# Minibinder substitutions against a Rap1a/Tai family immunity protein from Proteus

Target, Rap1a/Tai family immunity protein (Proteus): MKKIIFLILLTISPSAFSSAYTAGEIKRFAIASNKAYTKGELSNKELMEASIFQGYVAGIYDSGEGIYYCPPIDATLVTLNKGVIKYILNNRVPDSSSGMSLVVKSLMSAFPCGR

Starting minibinder: SELFEMLKKAFKSATSPRERAYILFYYYQFYEEKKRENGGEESEELKEMEEDFLKMLREYFKALQ

Backbone model:
């Protein structure tokens, strides 16, 4: 059962679903996700936005892991998400730019490879 | 709907937050696709799917606190 479910998830590429989001949208989803880590009460809309952020980051991470960004081997999804949120809060990125580019840059900044 | 039932079962049996995050992401994507197919109109099936999704979301985020 678990191996079959895992194989199904592997055949559905997150990158096929992720190309539609702008940086502005990702920033909004990141704010909702950050609220989930710090306050604990989210509206139905915020819950959905936070969920989108979590999956979007996970998919982009899995696509470039060990090539573009190198977190510790035991890094949790929470650690990855907090890295992206930190980048968004500390940097100005145009809302019309790519959400994928924003997440890639965030992960590269938080978890550089080499050295 | 059979895919949605399978995803709900997978969420309940999943033990890692990363696996749950993927399941929730795919659930949302298929829910949105189903909603577009229905022309954005409410249906009893869509309402039930949304309620199930929100229930799983609340469980997921509560466990992260």
């Amino acid at each position: 059962m678990k191996k079959i479910i895992f194989l199904i998830l592997l055949t559905i590429s997150p990158s096929a679903f992720s190309s539609a989001y702008t940086a502005g949208e990702i920033k909004r989803f990141a704010i909702a996700s950050n609220k989930a880590y710090t306050k604990g009460e989210l509206s139905n809309k915020e819950l959905m936005e936070a969920s989108i952020f979590q999956g979007y980051v996970a998919g982009i991470y899995d696509s470039g892991e060990g090539i573009y960004y190198c977190p510790p081997i035991d890094a949790t999804l929470v650690t990855l998400n907090k890295g992206v949120i930190k980048y968004i809060l500390n940097n100005r990125v145009p809302d019309s730019s790519s959400g994928m580019s924003l997440v890639v840059k965030s992960l590269m900044s938080a978890f550089p490879c080499g050295r | 709907s059979e895919l949605f039932e399978m995803l709900k079962k997978a969420f309940k049996s999943a033990t890692s937050p990363r696996e749950r995050a993927y399941i929730l992401f795919y659930y949302y994507q298929f829910y949105e696709e189903k909603k577009r197919e229905n022309g954005g109109e409410e249906s009893e099936e869509l309402k039930e799917m949304e309620e199930d999704f929100l229930k799983m979301l609340r469980e997921y985020f509560k466990a992260l606190q």

Everything below was computed rather than measured: the complexes are predicted structures, and each verdict on binding was read from those models.

## 1. M6H + F61I

The starting design served as the first template. The step combined two substitutions. M6, on the binder's first helix, had no lasting contact with the target. F61, on the third helix, packed against A36, L47, A50, S51 and Q54 of the target.

After M6H + F61I, the binder was predicted to bind more loosely. The model gave no reliable placement for either new side chain, so there were no new contacts to read. Isoleucine is greasy but has no aromatic ring, which may have left the broad patch around target A50 less well covered. The two changes were not separated. The template stayed as it was.

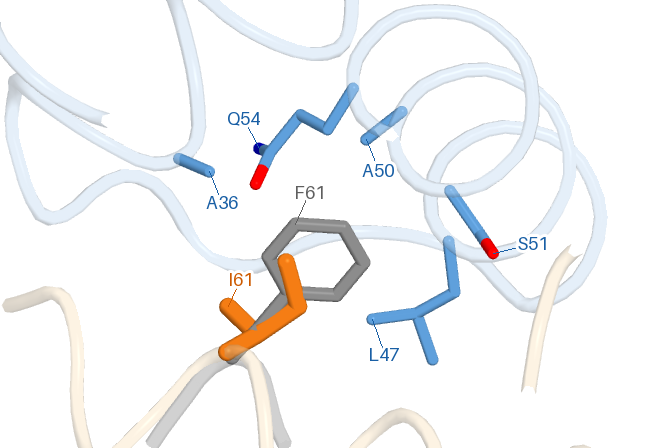
Close-up of F61I, with the old side chain in gray, the new one in orange and target residues A36, L47, A50, S51 and Q54 in blue. Here and below, any dashes link polar atoms that lie close in one sampled model; some don't hold up in repeat predictions, and the text doesn't count them.

## 2. F30I + E50D

F30, on the second helix, made no steady contact with the target. E50, near the start of the third helix, lay against target M48.

The F30I + E50D variant bound the target worse, probably. Neither new residue could be placed with confidence. Aspartate keeps the charge of glutamate but is shorter, so it may have reached M48 less well. The loss could equally have come from F30I. The starting design remained the template.

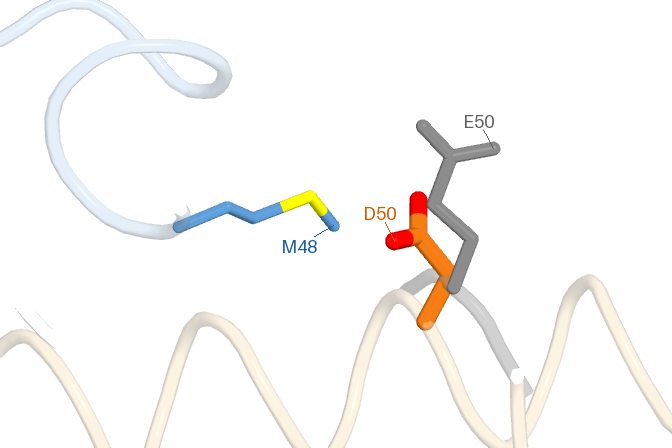
Close-up of E50D beside target residue M48.

## 3. L54K

This step was a single substitution on the third helix. L54 packed against N44 and M48 of the target.

The model suggested that L54K left affinity for the target lower than before. The interface around K54 was not predicted clearly enough to list contacts. The likely reason is that lysine put a positive charge where leucine had offered a nonpolar surface to M48. The template was not changed.

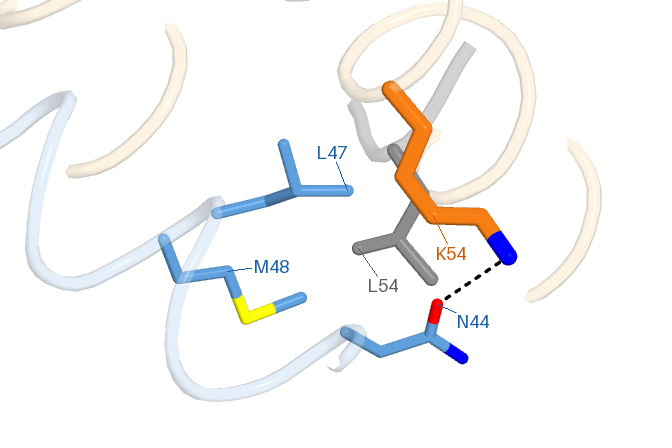
Close-up of L54K with target residues N44, L47 and M48.

## 4. R18K + Q29F + L54E

Three contact residues changed together. R18, at the start of the second helix, packed against target Y61 and formed a salt bridge with target D62. Q29, further along that helix, packed against target F17. L54 again covered target N44 and M48.

The predicted effect of R18K + Q29F + L54E on binding was unfavorable. None of the three new side chains had a dependable position. A charged glutamate in place of L54 would be expected to suit M48 poorly, but the step could not show how much each substitution contributed. The starting design was kept.

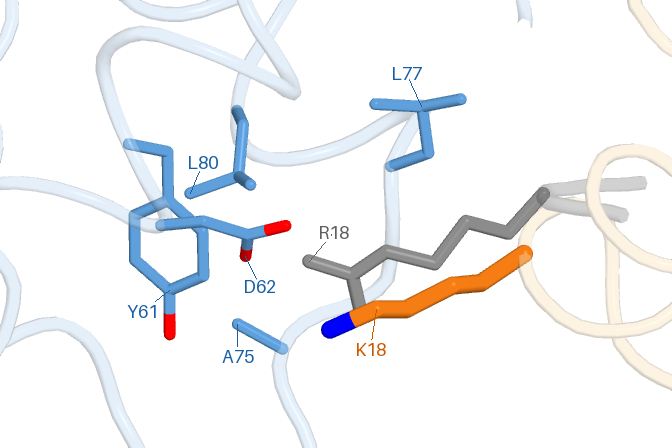
Close-up of R18K with target residues Y61, D62, A75, L77 and L80.

## 5. A21G + Y28F + F61Y

A21, on the second helix, made only marginal contact with target G55 and L77. Y28, on the same helix, packed against target I52. F61 sat on its patch of A36, L47, A50, S51 and Q54.

Following A21G + Y28F + F61Y, the binder was predicted to bind the target about as tightly as the template. The binder settled in a somewhat shifted position. F28 still packed against I52, G21 stayed marginal, and Y61 touched A36, Y37, L47 and A50. Elsewhere, R18 lost its salt bridge with target D62 but packed against T76. Y22 gave up its contacts with target A58, including a hydrogen bond to that residue's backbone, and packed against L77, while F25 gained packing on A58. Tyrosine keeps the aromatic ring of phenylalanine, which may be why much of the contact at position 61 survived. With no clear gain, the variant was not carried forward.

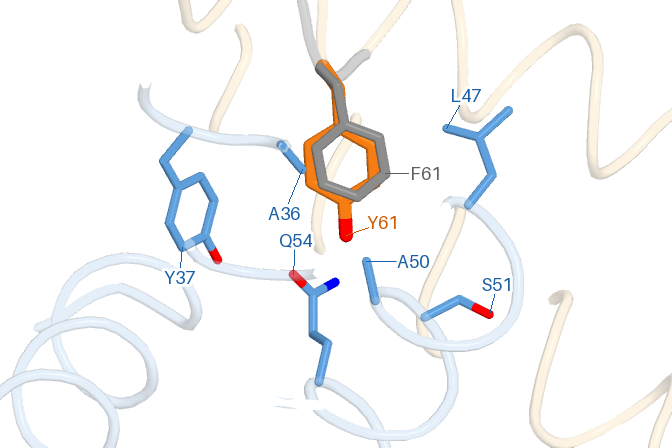
Close-up of F61Y with target residues A36, Y37, L47, A50, S51 and Q54.

## 6. E41K + L64I

E41 lay in the loop before the third helix and had no steady contact with the target. L64, near the binder's C-terminus, packed against target V78.

The binder was changed by E41K + L64I, and what followed for binding was, by prediction, an enhancement. K41 still made no steady contact, and I64 made only slight contact with target Y37 and Q54. The visible gains were elsewhere: Y22 packed against target G59, and Q29 formed a hydrogen bond with target Y21. The contacts at the two changed positions do not explain the improvement. This variant, with K41 and I64, became the new template.

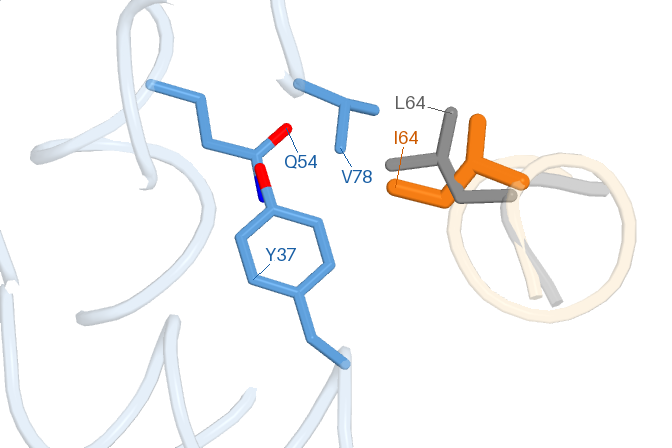
Close-up of L64I with target residues Y37, Q54 and V78.

## 7. F25N

F25 sat in the middle of the second helix. In the new template it packed against I52, G55 and Y56 of the target.

After F25N, the binder was predicted to bind more loosely. No trustworthy contacts could be assigned to N25. Asparagine is smaller and polar, so it probably could not replace the nonpolar aromatic surface that F25 had laid against I52 and Y56. As the only change, F25N accounts for the predicted loss. The template stayed.

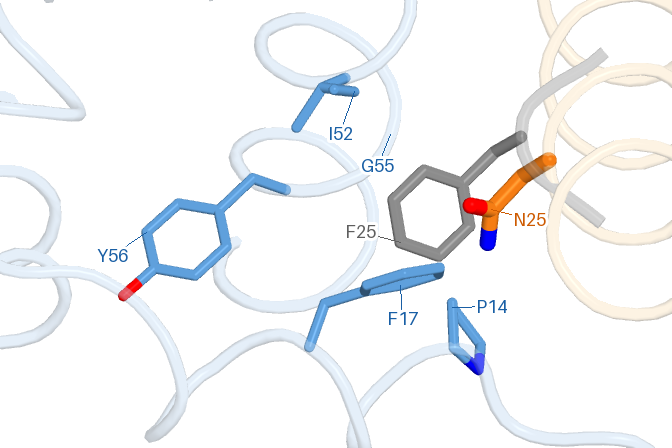
Close-up of F25N with target residues P14, F17, I52, G55 and Y56.

## 8. Y60S

Y60, on the third helix, both packed against target Q54 and formed a hydrogen bond with it.

The Y60S variant bound the target worse, probably. The prediction did not settle on a clear interface for S60. Serine keeps a hydroxyl group but loses the aromatic ring, and it is much smaller, so both the packing and the reach to Q54 were likely compromised. The template was retained.

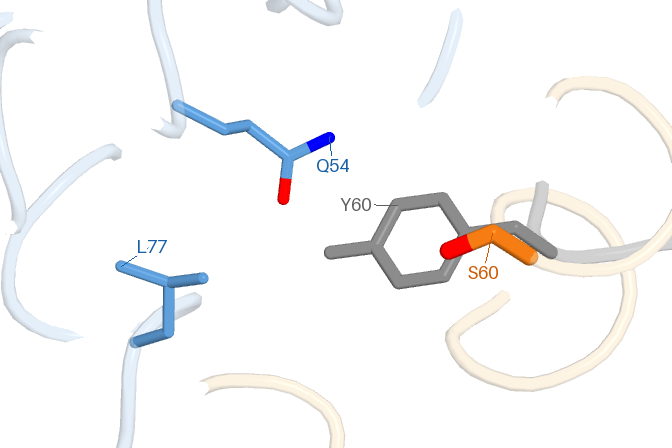
Close-up of Y60S with target residues Q54 and L77.

## 9. F61V

F61 was changed on its own here. It still packed against A36, L47, A50, S51 and Q54 of the target.

The model suggested that F61V left affinity for the target lower than before. V61 had no well-defined contacts. Valine is nonpolar but small and not aromatic, so it probably covered too little of this patch. As a single substitution, it suggested that greasiness alone was not enough at position 61. The template did not change.

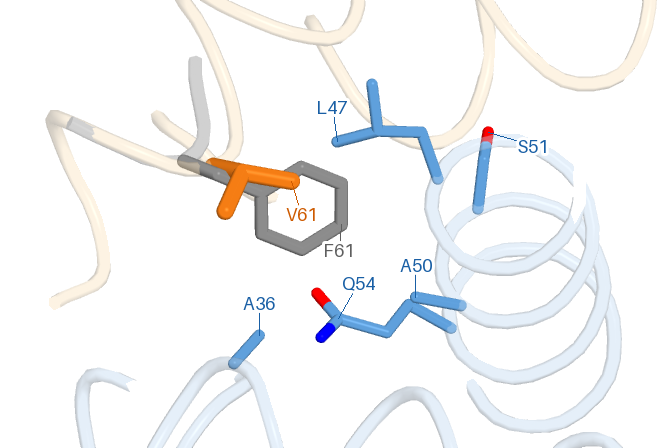
Close-up of F61V with target residues A36, L47, A50, S51 and Q54.

## 10. Y26A + M49R

Y26, on the second helix, packed against target L9. M49, on the third helix, had no steady contact with the target.

The effect of Y26A + M49R on binding was predicted to be unfavorable. Neither A26 nor R49 gained a position that could be relied on. Alanine removed most of the side chain that had covered L9, while M49R added a positive charge. Either might have mattered, and the step did not tell them apart. The template was kept.

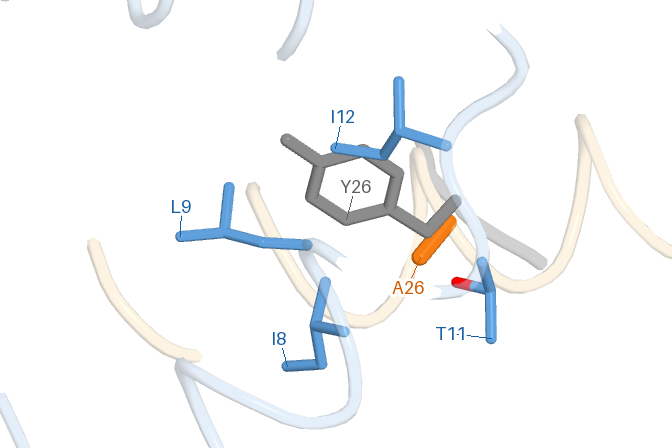
Close-up of Y26A with target residues I8, L9, T11 and I12.

## 11. F53T + L54Y

These neighbors on the third helix both faced target M48. F53 packed against it, and L54 packed against both M48 and N44.

Following F53T + L54Y, the binder was predicted to bind the target far less tightly. No firm contacts were modelled for T53 or Y54. Threonine is smaller and more polar than phenylalanine, so the cover over M48 probably shrank, and the tyrosine next door evidently did not make up for it. The separate contributions remained unknown. The template stayed in place.

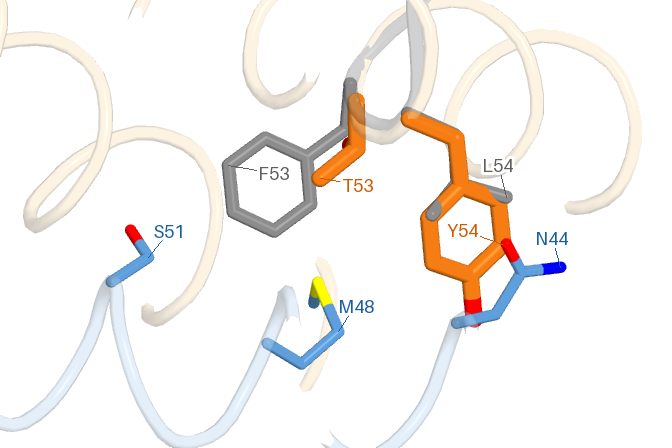
Close-up of F53T and L54Y with target residues N44, M48 and S51.

## 12. R58E + Y60F

R58, on the third helix, formed a hydrogen bond with target N44 and packed against target L47. Y60 packed against target Q54 and hydrogen-bonded to it.

The binder was changed by R58E + Y60F, and the predicted consequence for binding was a large impairment. Neither residue could be placed confidently. Phenylalanine keeps the ring of Y60 but lacks the hydroxyl group, so the hydrogen bond to Q54 could not have been preserved by that side chain. R58E also reversed a charge, and the damage cannot be divided between the two. The template was unchanged.

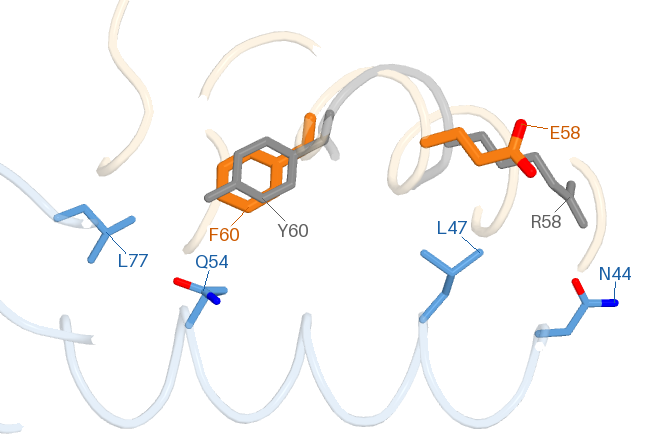
Close-up of R58E and Y60F with target residues N44, L47, Q54 and L77.

## 13. E50T + F61Y

E50 packed against target M48, and F61 covered A36, L47, A50, S51 and Q54 of the target. F61Y had already appeared in step 5, with different partners and on the earlier template.

After E50T + F61Y, the binder was predicted to bind far more loosely. The model offered no dependable contacts for T50 or Y61. Threonine is shorter than glutamate and uncharged, which may have weakened the contact with M48. Since tyrosine at 61 had been tolerated in step 5, it was not a sure culprit, although the backgrounds differed. The template was kept.

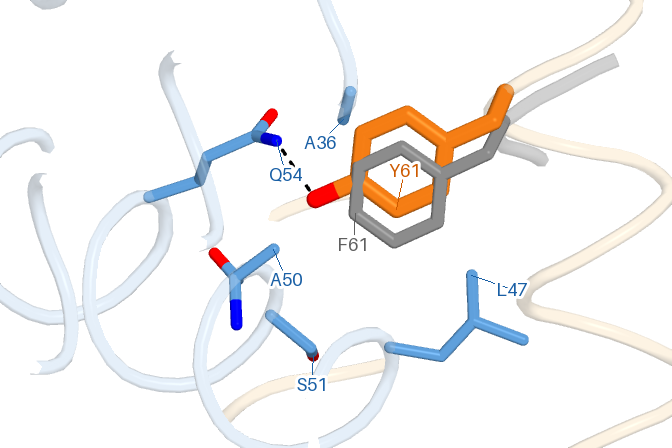
Close-up of F61Y with target residues A36, L47, A50, S51 and Q54.

## 14. R36E + E50D + F61M

R36, at the end of the second helix, had no steady contact with the target. E50 packed against target M48, and F61 held its usual patch around target A50.

The R36E + E50D + F61M variant bound the target far worse, probably. All three new side chains lacked a reliable position. Methionine is large and nonpolar but has no aromatic ring, so it may have been a poor stand-in for F61. The other two substitutions could also have contributed. The template remained.

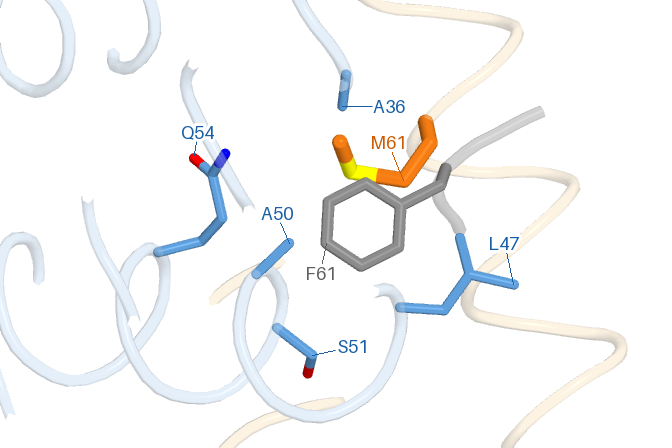
Close-up of F61M with target residues A36, L47, A50, S51 and Q54.

## 15. E33Y + L54H

E33, on the second helix, made no steady contact with the target. L54 packed against target N44 and M48.

The model suggested that E33Y + L54H left affinity for the target lower than before. Contacts for Y33 and H54 could not be resolved. Histidine is more polar than leucine and was probably a weaker match for M48, though E33Y was not ruled out as a cause. The variant was set aside.

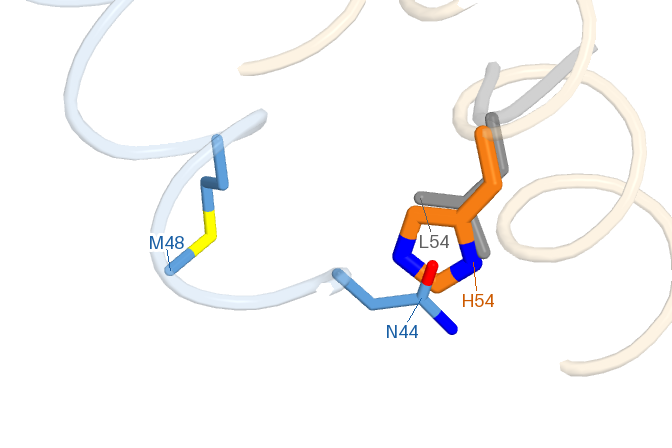
Close-up of L54H with target residues N44 and M48.

## 16. R18I + E33L

R18 packed against target Y61 and made a salt bridge with target D62. E33 had no steady contact with the target.

The predicted effect of R18I + E33L on binding was strongly unfavorable. No clear placement emerged for I18 or L33. Isoleucine has no charge, so it could not have kept the salt bridge with D62. That probably hurt, but the share due to E33L was not isolated. The template was retained.

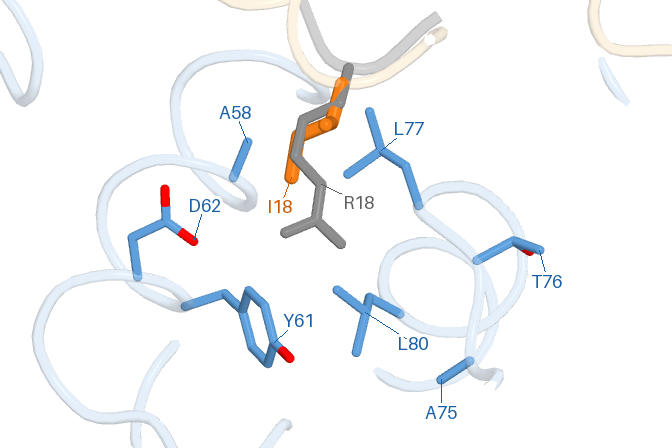
Close-up of R18I with target residues A58, Y61, D62, A75, T76, L77 and L80.

## 17. Q29H

Q29, on the second helix, packed against target F17 and formed a hydrogen bond with target Y21.

Following Q29H, the binder was predicted to bind the target far more tightly. H29 kept the hydrogen bond to Y21 and now packed against that residue too, while the packing on F17 was no longer seen. Histidine is both polar and aromatic, so it could plausibly offer Y21 a hydrogen bond and a ring surface at once. This variant became the new template.

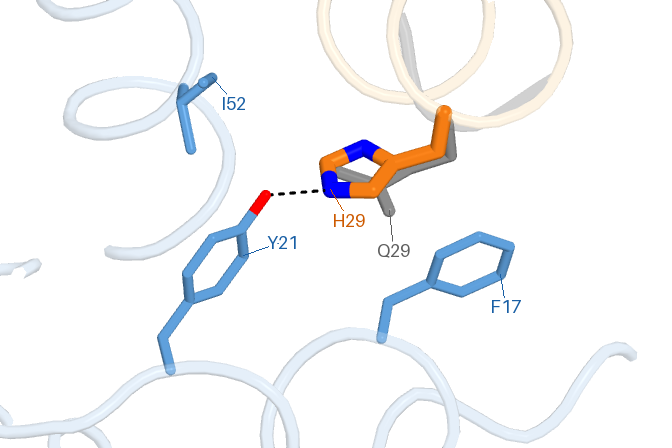
Close-up of Q29H with target residues F17, Y21 and I52.

## 18. A21I + Y26G

A21 made marginal contact with Q54, G55 and L77 of the target. Y26 packed against target L9 and formed a hydrogen bond with its backbone.

The binder was changed by A21I + Y26G, and what followed for binding was, by prediction, a severe impairment. Neither I21 nor G26 had contacts that could be trusted. Isoleucine is much bulkier than alanine and may have crowded a tight spot. Y26G also removed a whole side chain, so the step alone could not assign the loss. The template from step 17 was kept.

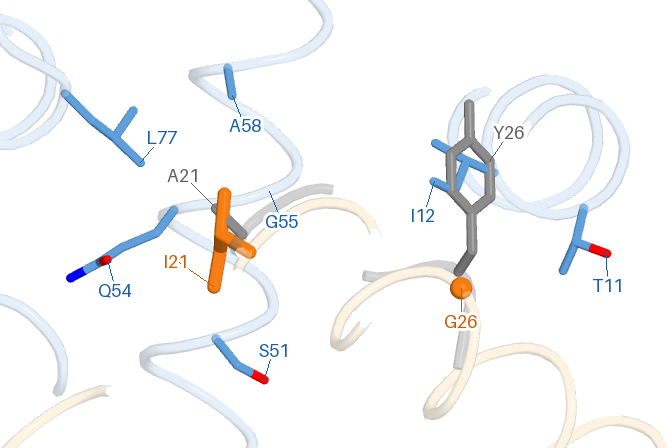
Close-up of A21I and Y26G with target residues T11, I12, S51, Q54, G55, A58 and L77.

## 19. Y26G + Y31M + L57A

Y26 again packed against target L9 and hydrogen-bonded to its backbone. Y31, on the same helix, had no steady contact with the target. L57, on the third helix, packed against target L47 and M48.

After Y26G + Y31M + L57A, the binder was predicted to bind more tightly. G26 and M31 made no steady contact, and A57 still packed against L47 but no longer against M48. Elsewhere, Y28 gained packing on M48, H29 on I52 and F53 on S51. The smaller alanine may have left room for neighboring side chains to repack, though the predicted gain belongs to the three substitutions together. This variant was carried forward.

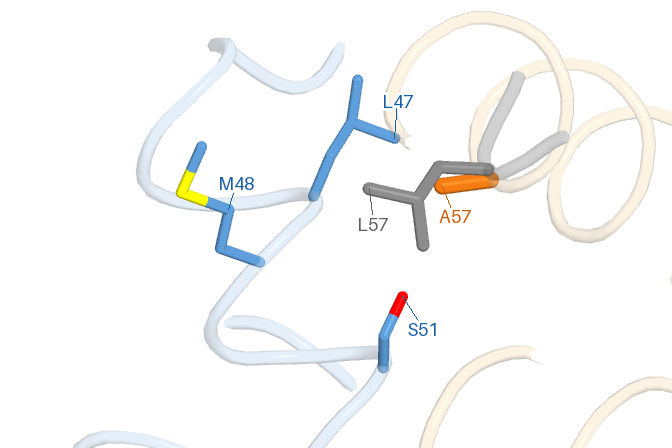
Close-up of L57A with target residues L47, M48 and S51.

## Final design

The variant from step 19 was the best overall, and its predicted binding was far better than that of the starting design.

Final minibinder: SELFEMLKKAFKSATSPRERAYILFGYYHFMEEKKRENGGKESEELKEMEEDFLKMAREYFKAIQ

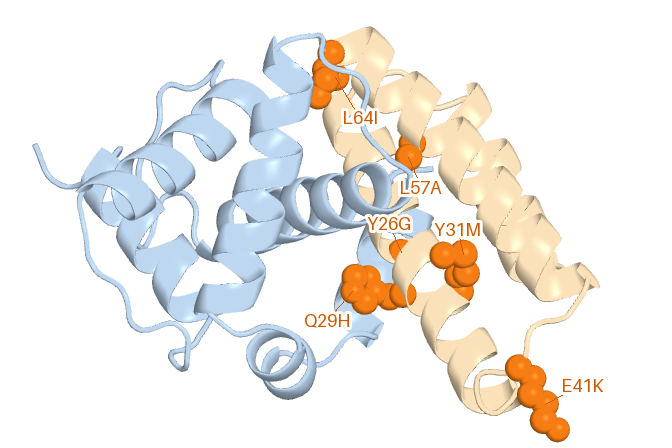
The whole final complex, with the target in pale blue, the binder in pale orange and the side chains that differ from the start as orange spheres.

## What this target wants from a binder

The predictions favored a binder that presents two helices to the target. On the second helix, the main contacts came from positions 18, 22, 25, 28 and 29. On the third, they came from 50, 53, 54, 57, 58, 60, 61 and 64.

Position 61 favored an aromatic side chain over the target patch around A36, A50 and S51. Valine alone was worse, and isoleucine and methionine failed in combinations. Tyrosine held up in one combination and not in another, so phenylalanine was the safer choice. Position 25 also favored phenylalanine, and asparagine there was costly.

Position 54 favored leucine against target M48. Lysine was worse by itself, and glutamate, tyrosine and histidine all appeared in losing combinations. Position 60 favored tyrosine, whose ring and hydroxyl group both seemed useful beside target Q54.

Position 29 favored histidine, which paired a hydrogen bond with aromatic packing at target Y21. Arginine at 18 was worth keeping for target D62, and glutamate at 50, phenylalanine at 53 and arginine at 58 are also best left alone, though those positions were only tested alongside other changes.

Small residues had a place as well. Alanine at 57 and glycine at 26 were both part of the final gain, so losing a contact was not always harmful. Bulk at position 21 looks risky, since glycine at 26 appeared in both a failure with isoleucine at 21 and a success without it. By these predictions, the main things to avoid are a charged side chain at position 54 and small or non-aromatic replacements at positions 25, 60 and 61.